Q: The target is a HEAT repeat domain-containing protein from Cyanobacteriota.

Target sequence: MSTELIVINLLLERLQDEDSDVRRSAASALGEFGKQSRDLIPRLVQWISEHQDSEYVGGGIDVLWDLVAEG

Starting nanobody sequence: DVQLVESGGGLVQPGGSLRLSCAASGFMSDRKLMSWFRQAPGKEREFIGAIKSEGGETYYAVSEKGRFTISRDNSKNTLYLQMNSLRPEDTAVYYCAAIDKKRRYRRKRRQMYWGQGTLVTVSS

Backbone model:
């Protein structure tokens, strides 16, 4: 198991934190991480599929959207 | 609701080409991400690439660079995957997926959809 994947999973968990500042920080960190890691996009798509009913899934979709266009 | 139906799969010889289609029906906004995945026997589902409906921006997994092309037709209801220089390792069920960015204000509705897949077999 790569350290990279461990970090991605921890940040994805924080996208559902009750605190909006934590959610926003996690999304920002994922966006920056995704500029340097090709592993994020497949994992993020899987995460979105698993969390379609979450009120916070939009944060993950926003990160994915930006990574597809600008990296 | 939204349905995605893949087609165009079949048997092809190594070195050959194949074009897959994904027809979308139902309502999605003009801000959606369409993507292709595949799942080879005994393996995890693998991301191939994606295209945004607005602007036509594309992204491809590194492993597929140069051989596969994702595009959409002018009607914007059909997604294509052009596969060239096919190898036996490309044998898999190919899936289309769609993510609708504009639907998040209705959290009870799905924002991601999958097709049922189309089988591609590359064998001599």
């Amino acid at each position: 198991m790569s350290t990279e994947l461990i970090v991605i999973n921890l940040l994805l968990e924080r996208l559902q934190d009750e605190d909006s500042d934590v959610r926003r920080s996690a999304a920002s960190a994922l966006g920056e991480f995704g500029k340097q890691s090709r592993d994020l996009i497949p994992r993020l798509v899987q995460w979105i599929s698993e969390h379609q009913d979450s009120e916070y899934v939009g944060g993950g979709i926003d990160v994915l959207w930006d990574l597809v266009a600008e990296g | 609701d939204v349905q995605l139906v893949e087609s165009g799969g079949g048997l092809v010889q190594p070195g050959g080409s194949l074009r897959l289609s994904c027809a979308a029906s139902g309502f999605m906004s003009d801000r959606k991400l369409m993507s292709w995945f595949r799942q080879a026997p005994g393996k995890e589902r693998e991301f191939i690439g994606a295209i945004k409906s607005e602007g036509g921006e594309t992204y491809y997994a590194v492993s597929e660079k140069g051989r596969f092309t994702i595009s959409r037709d002018n009607s914007k209801n059909t997604l294509y995957l052009q596969m060239n220089s096919l190898r036996p390792e490309d044998t898999a069920v190919y899936y289309c997926a769609a993510i609708d960015k504009k639907r998040r204000y209705r959290r009870k509705r799905r924002q991601m959809y999958w097709g049922q897949g189309t089988l591609v077999t590359v064998s001599s």

A: All structures and binding effects here are predicted by computation, and none is measured.

Q: Numbering each chain sequentially, what does the binder edit E57T do in CDR2?

A: Predicted affinity is essentially unchanged. Glutamate rests against target A69, while the shorter threonine only grazes V68 and A69. The starting sequence remains the working design.

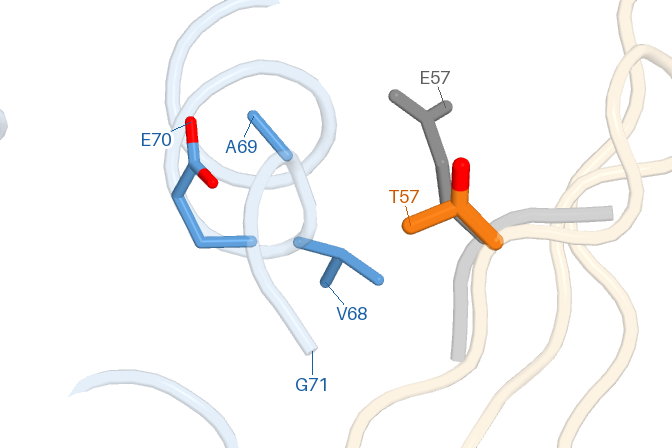
E57T near target V68, A69 and E70, with the old side chain gray, the new one orange and target residues blue. Throughout, dashed lines are the polar contacts of just the one model drawn; the text goes by what most predictions agree on, which may be fewer bonds.

Q: What about K52H, also in CDR2?

A: It is predicted to strengthen binding and is carried forward. Histidine keeps lysine's packing against target W65 and V68 but gives up A69 and a hydrogen bond to the W65 backbone. The pose shifts, bringing binder F37, R45 and F47 to target S49, Q46 and V45 respectively, while some other contacts lapse. A more compact side chain may let the framework settle better.

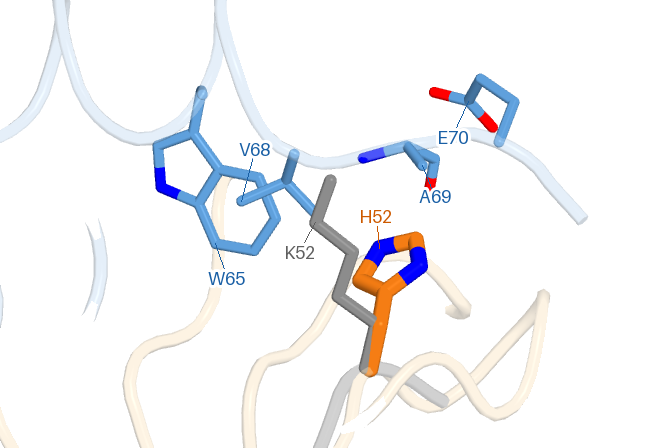
K52H beside target W65, V68 and A69, with the old binder laid onto the new pose.

Q: How does L33Y fare in CDR1?

A: Predicted affinity decreases sharply, so leucine stays. It lies against L64 and W65 on a target helix, a hydrophobic surface suited to its branched side chain. The tyrosine variant cannot be placed reliably; its rigid ring and polar hydroxyl may fit poorly here.

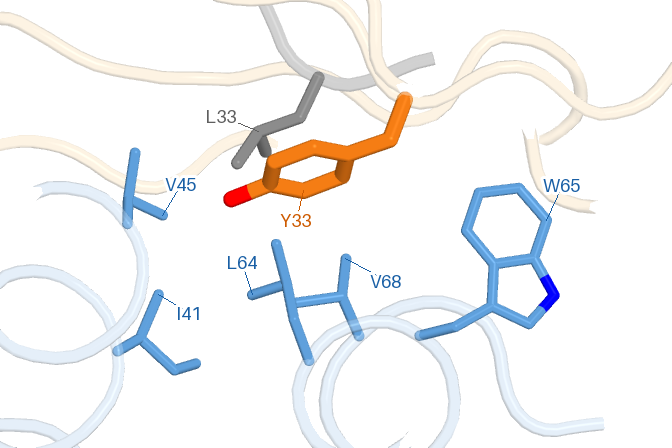
L33Y with target I41, L64, W65 and V68.

Q: And M112S in CDR3?

A: This is predicted to destabilize the complex greatly and is dropped. Methionine reaches target I48, S49 and Q52, whereas serine holds no lasting contact. Binder I99 picks up target I61, but that apparently cannot replace the packing of a long, nonpolar side chain.

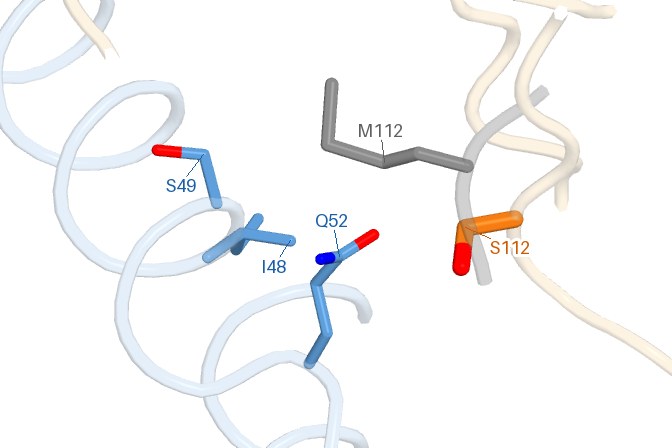
M112S beside target I48, S49 and Q52.

Q: What happens with L33W?

A: The modelled interface deteriorates, and leucine is retained. Tryptophan still meets target L64 and W65 and adds I41 and V68, while binder E57 gains a salt bridge to target R38. Those gains do not explain the decline. Both aromatics trail leucine, but the larger does less harm, suggesting that shape matters more than size alone.

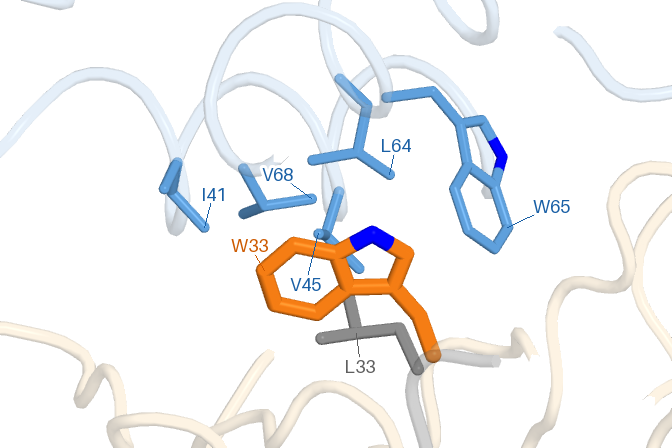
L33W among target I41, L64, W65 and V68.

Q: What does M112D do?

A: It is predicted to weaken binding severely, so methionine stays. Its packing against target I48, S49 and Q52 gives way to a complex with no dependable arrangement. Like serine, aspartate is short and polar, and burying its charge probably adds a further cost.

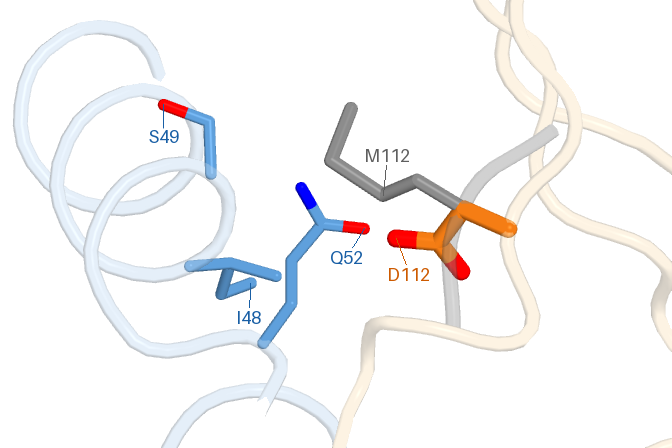
M112D near target I48, S49 and Q52, with the variant laid onto the earlier design's pose.

Q: How about G55V in CDR2?

A: Predicted affinity increases, and V55 joins the working design. Glycine has no persistent partner, while valine just brushes E70 in a target loop. So light a touch hardly explains the gain; valine might also restrict the flexibility of CDR2.

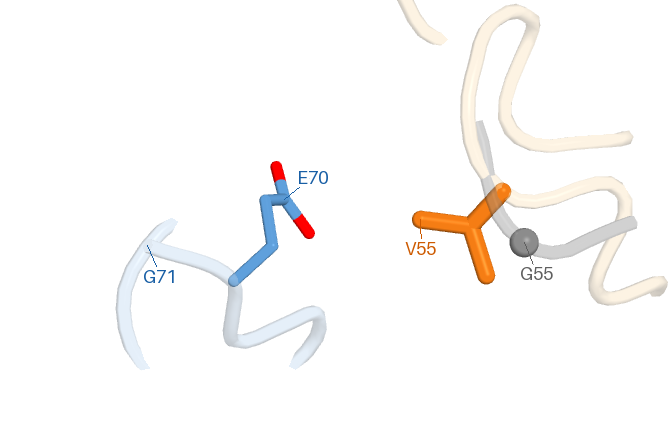
G55V beside target E70 and G71.

Q: What comes of K101R in CDR3?

A: Predicted binding holds level, and lysine is kept. Both long, positively charged side chains lie against target W65. That tryptophan also gains contact with binder I99 and loses it with binder H52.

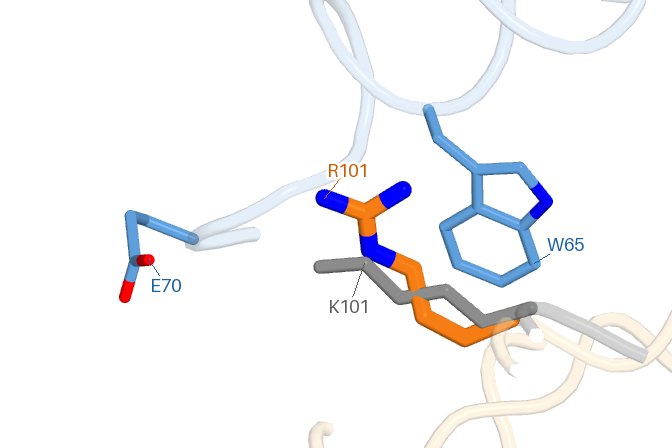
K101R with target W65 and E70.

Q: And next door, D100P?

A: The edit is predicted to stabilize the complex and is adopted. Both aspartate and proline only skim target W65, but binder V55 now packs against target E70, and binder R103 against target I61. Proline restricts the backbone, so it may hold CDR3 in a shape that presents other side chains well.

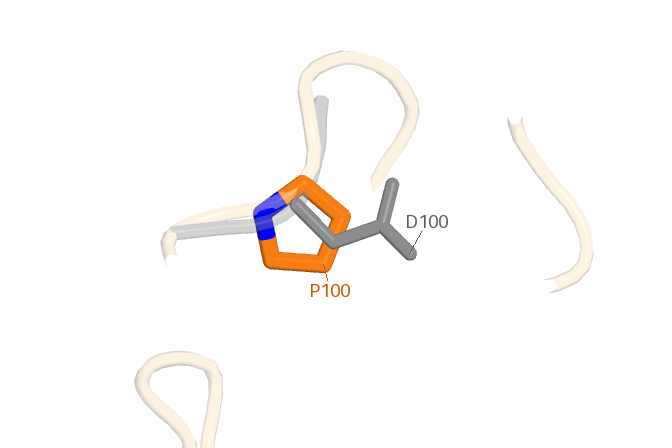
D100P, with no target residue close enough to be drawn.

Q: What does the round with I99V show?

A: There is no appreciable change in predicted affinity, so isoleucine stays. This CDR3 residue contacts target I48 and L64; the smaller valine contacts I61 and L64. Nearby, binder R103 loses target I61 and D62 as binder R110 reaches I61. Either branched hydrophobic residue seems to suit this nonpolar patch.

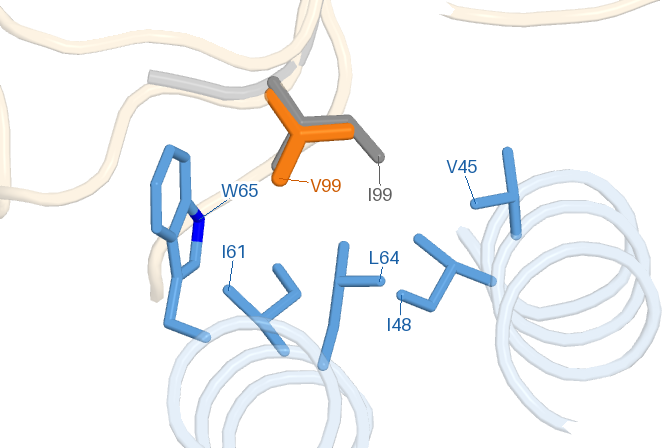
I99V among target I48, I61 and L64.

Q: Further along CDR3, what about R110H?

A: The modelled interface is about as good as before, and the edit is set aside. Arginine makes only glancing contact with target Q52, as histidine does with Q52 and D53. Binder R31 and H52 lose their polar links to target E70 without evident cost.

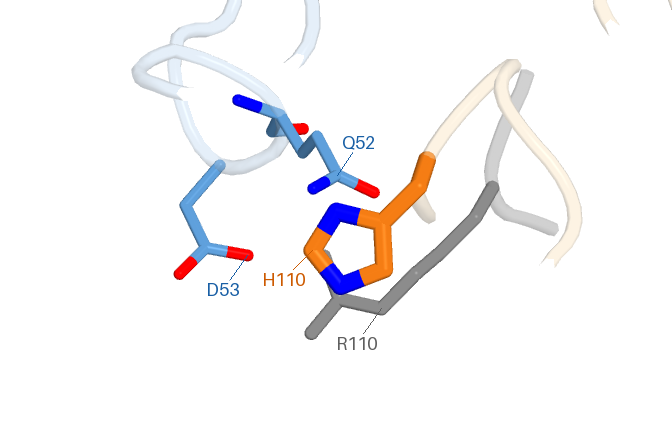
R110H near target Q52 and D53.

Q: How does R103S compare?

A: Predicted affinity stays much the same, and arginine remains. From CDR3 it lies against target G58 and I61 and forms a salt bridge with D62, all of which serine gives up. Other residues may compensate: binder R109 hydrogen-bonds to the backbone of target D53 and S54, and binder R110 covers target I61.

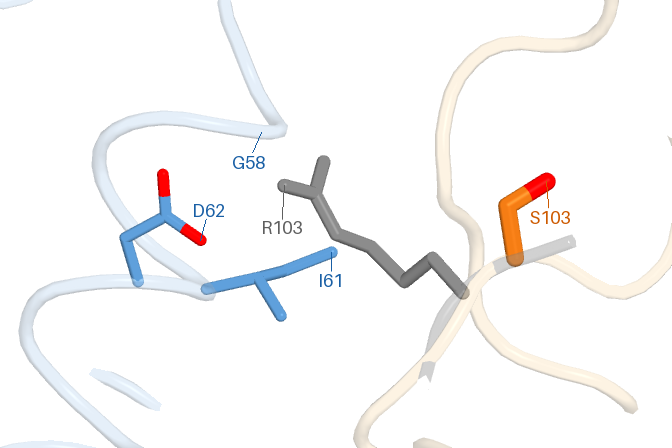
R103S beside target G58, I61 and D62.

Q: What is the effect of I99R?

A: The modelled interface deteriorates badly, and the edit is rejected. Isoleucine sits against target I48 and L64, whereas the arginine variant has no trustworthy pose. Since valine is tolerated, the likely problem is a long, charged side chain entering a hydrophobic site.

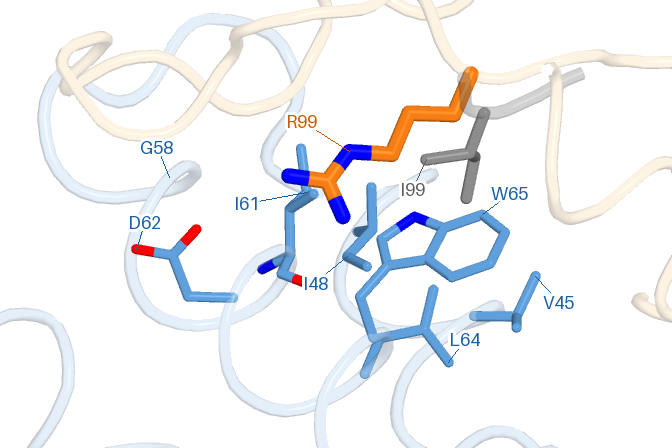
I99R among target I48, I61 and L64, with the variant laid onto the earlier design's pose.

Q: And K101V?

A: Predicted affinity decreases, so lysine stays. In the working design it now both leans on target W65 and forms a salt bridge with E70. Valine contacts W65 and V68 but cannot pair with a charge, and binder L33 and H52 both lose target W65. Given the result with arginine, length and positive charge appear useful here.

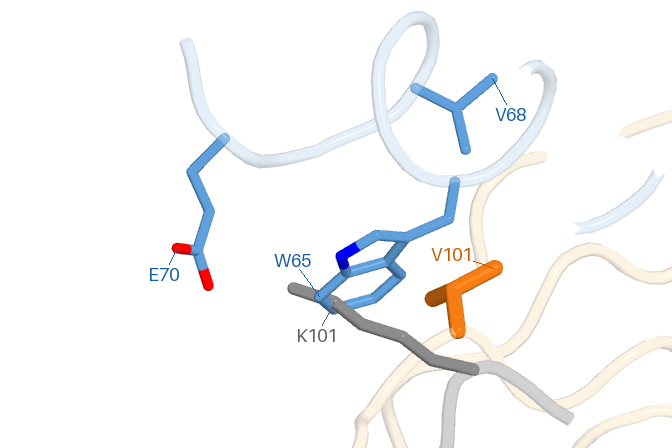
K101V with target W65, V68 and E70.

Q: What happens with R110Y?

A: The complex is predicted to be about equally stable, and arginine is kept. Its faint contact with target Q52 disappears, and tyrosine finds no regular partner. Together with histidine, this suggests that binder position 110 is peripheral and tolerant.

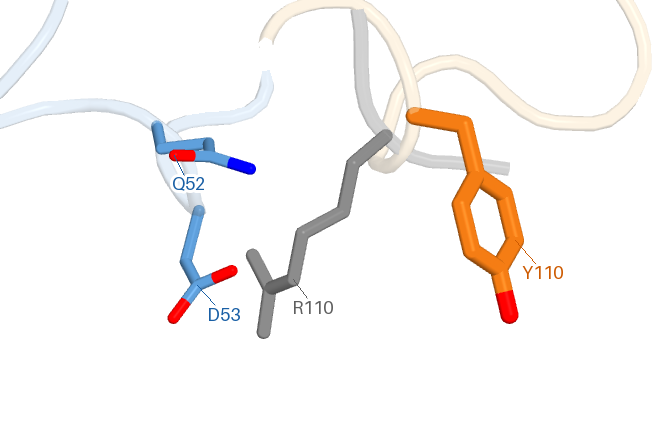
R110Y near target Q52 and D53.

Q: Back in CDR2, what does H52N do?

A: It leaves predicted binding about where it was, so histidine remains. Histidine contacts target W65 and V68 and hydrogen-bonds to E70; asparagine instead bonds to the A69 backbone. Meanwhile, binder R110 takes over target I61 and D62 from binder R103. Both histidine and asparagine are shorter than the original lysine and largely uncharged, which may be what this site prefers.

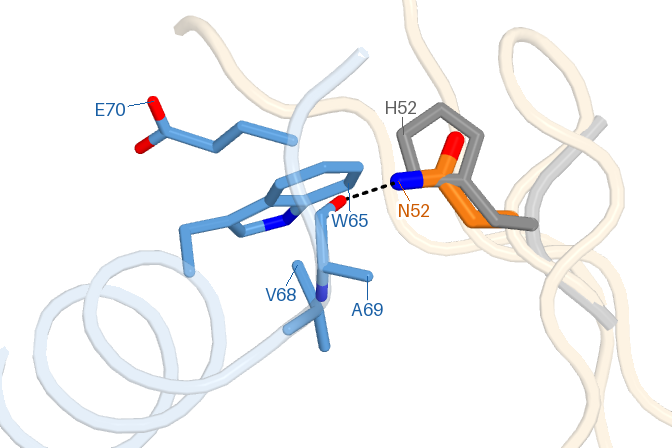
H52N beside target W65, V68, A69 and E70.

Q: How does Q111T fare in CDR3?

A: Predicted affinity hardly moves, and glutamine stays. Threonine preserves its contact with target I61 and adds target V57 and a hydrogen bond to the Q52 backbone. Binder H52 loses its hydrogen bond to target E70, possibly offsetting those additions.

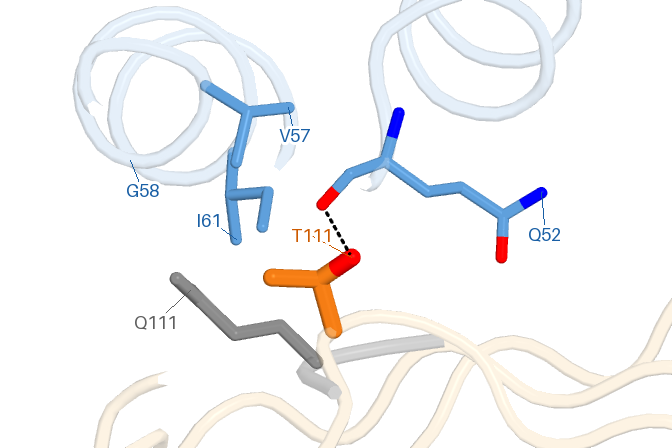
Q111T with target Q52, V57 and I61.

Q: What about P100G?

A: It is predicted to weaken binding greatly, so proline is retained. Either residue only grazes target W65, but the surroundings rearrange. Binder L33 and H52 lose W65, binder K32 moves against target W65 and V68, and binder R31 loses its salt bridge to target E70. Glycine's flexibility may undo the loop shape that proline supports.

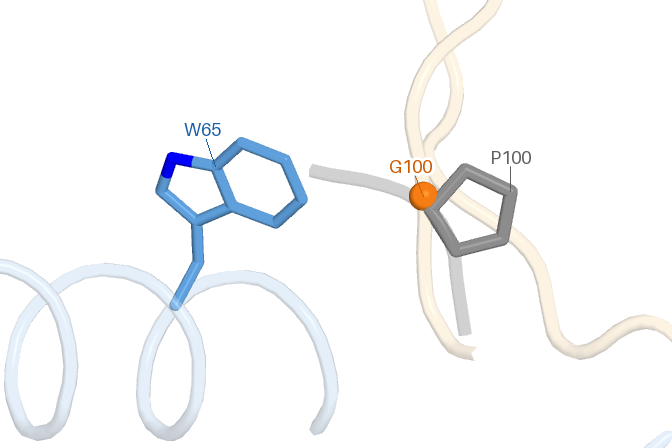
P100G near target W65.

Q: Which design ranks highest overall?

A: The one carrying K52H+G55V+D100P. Its predicted affinity is far above that of the start, and its interface is modelled with confidence.

Final sequence: DVQLVESGGGLVQPGGSLRLSCAASGFMSDRKLMSWFRQAPGKEREFIGAIHSEVGETYYAVSEKGRFTISRDNSKNTLYLQMNSLRPEDTAVYYCAAIPKKRRYRRKRRQMYWGQGTLVTVSS

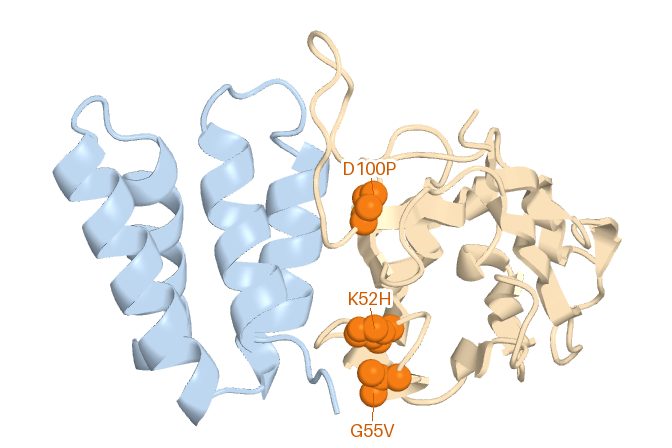
The whole final complex, with the target pale blue, the binder pale orange and the side chains of K52H+G55V+D100P as orange spheres.

Q: What does this target want from a binder?

A: The predictions favor aliphatic side chains against its helices: leucine at binder 33 for target L64 and W65, isoleucine or valine at 99 near target L64, and methionine at 112 for target I48 and S49. The binder's F37, F47, Y59 and W114 add aromatic packing, though no edit tests them.

Around target W65 and E70, they favor a compact polar residue at binder 52, valine over glycine at 55, and a long, positive side chain at 101. Proline is preferred at 100, probably for loop shape, while 57, 103, 110 and 111 tolerate the replacements tried.

They disfavor tyrosine or tryptophan at binder 33, arginine at 99, glycine at 100, valine at 101 and short polar residues at 112.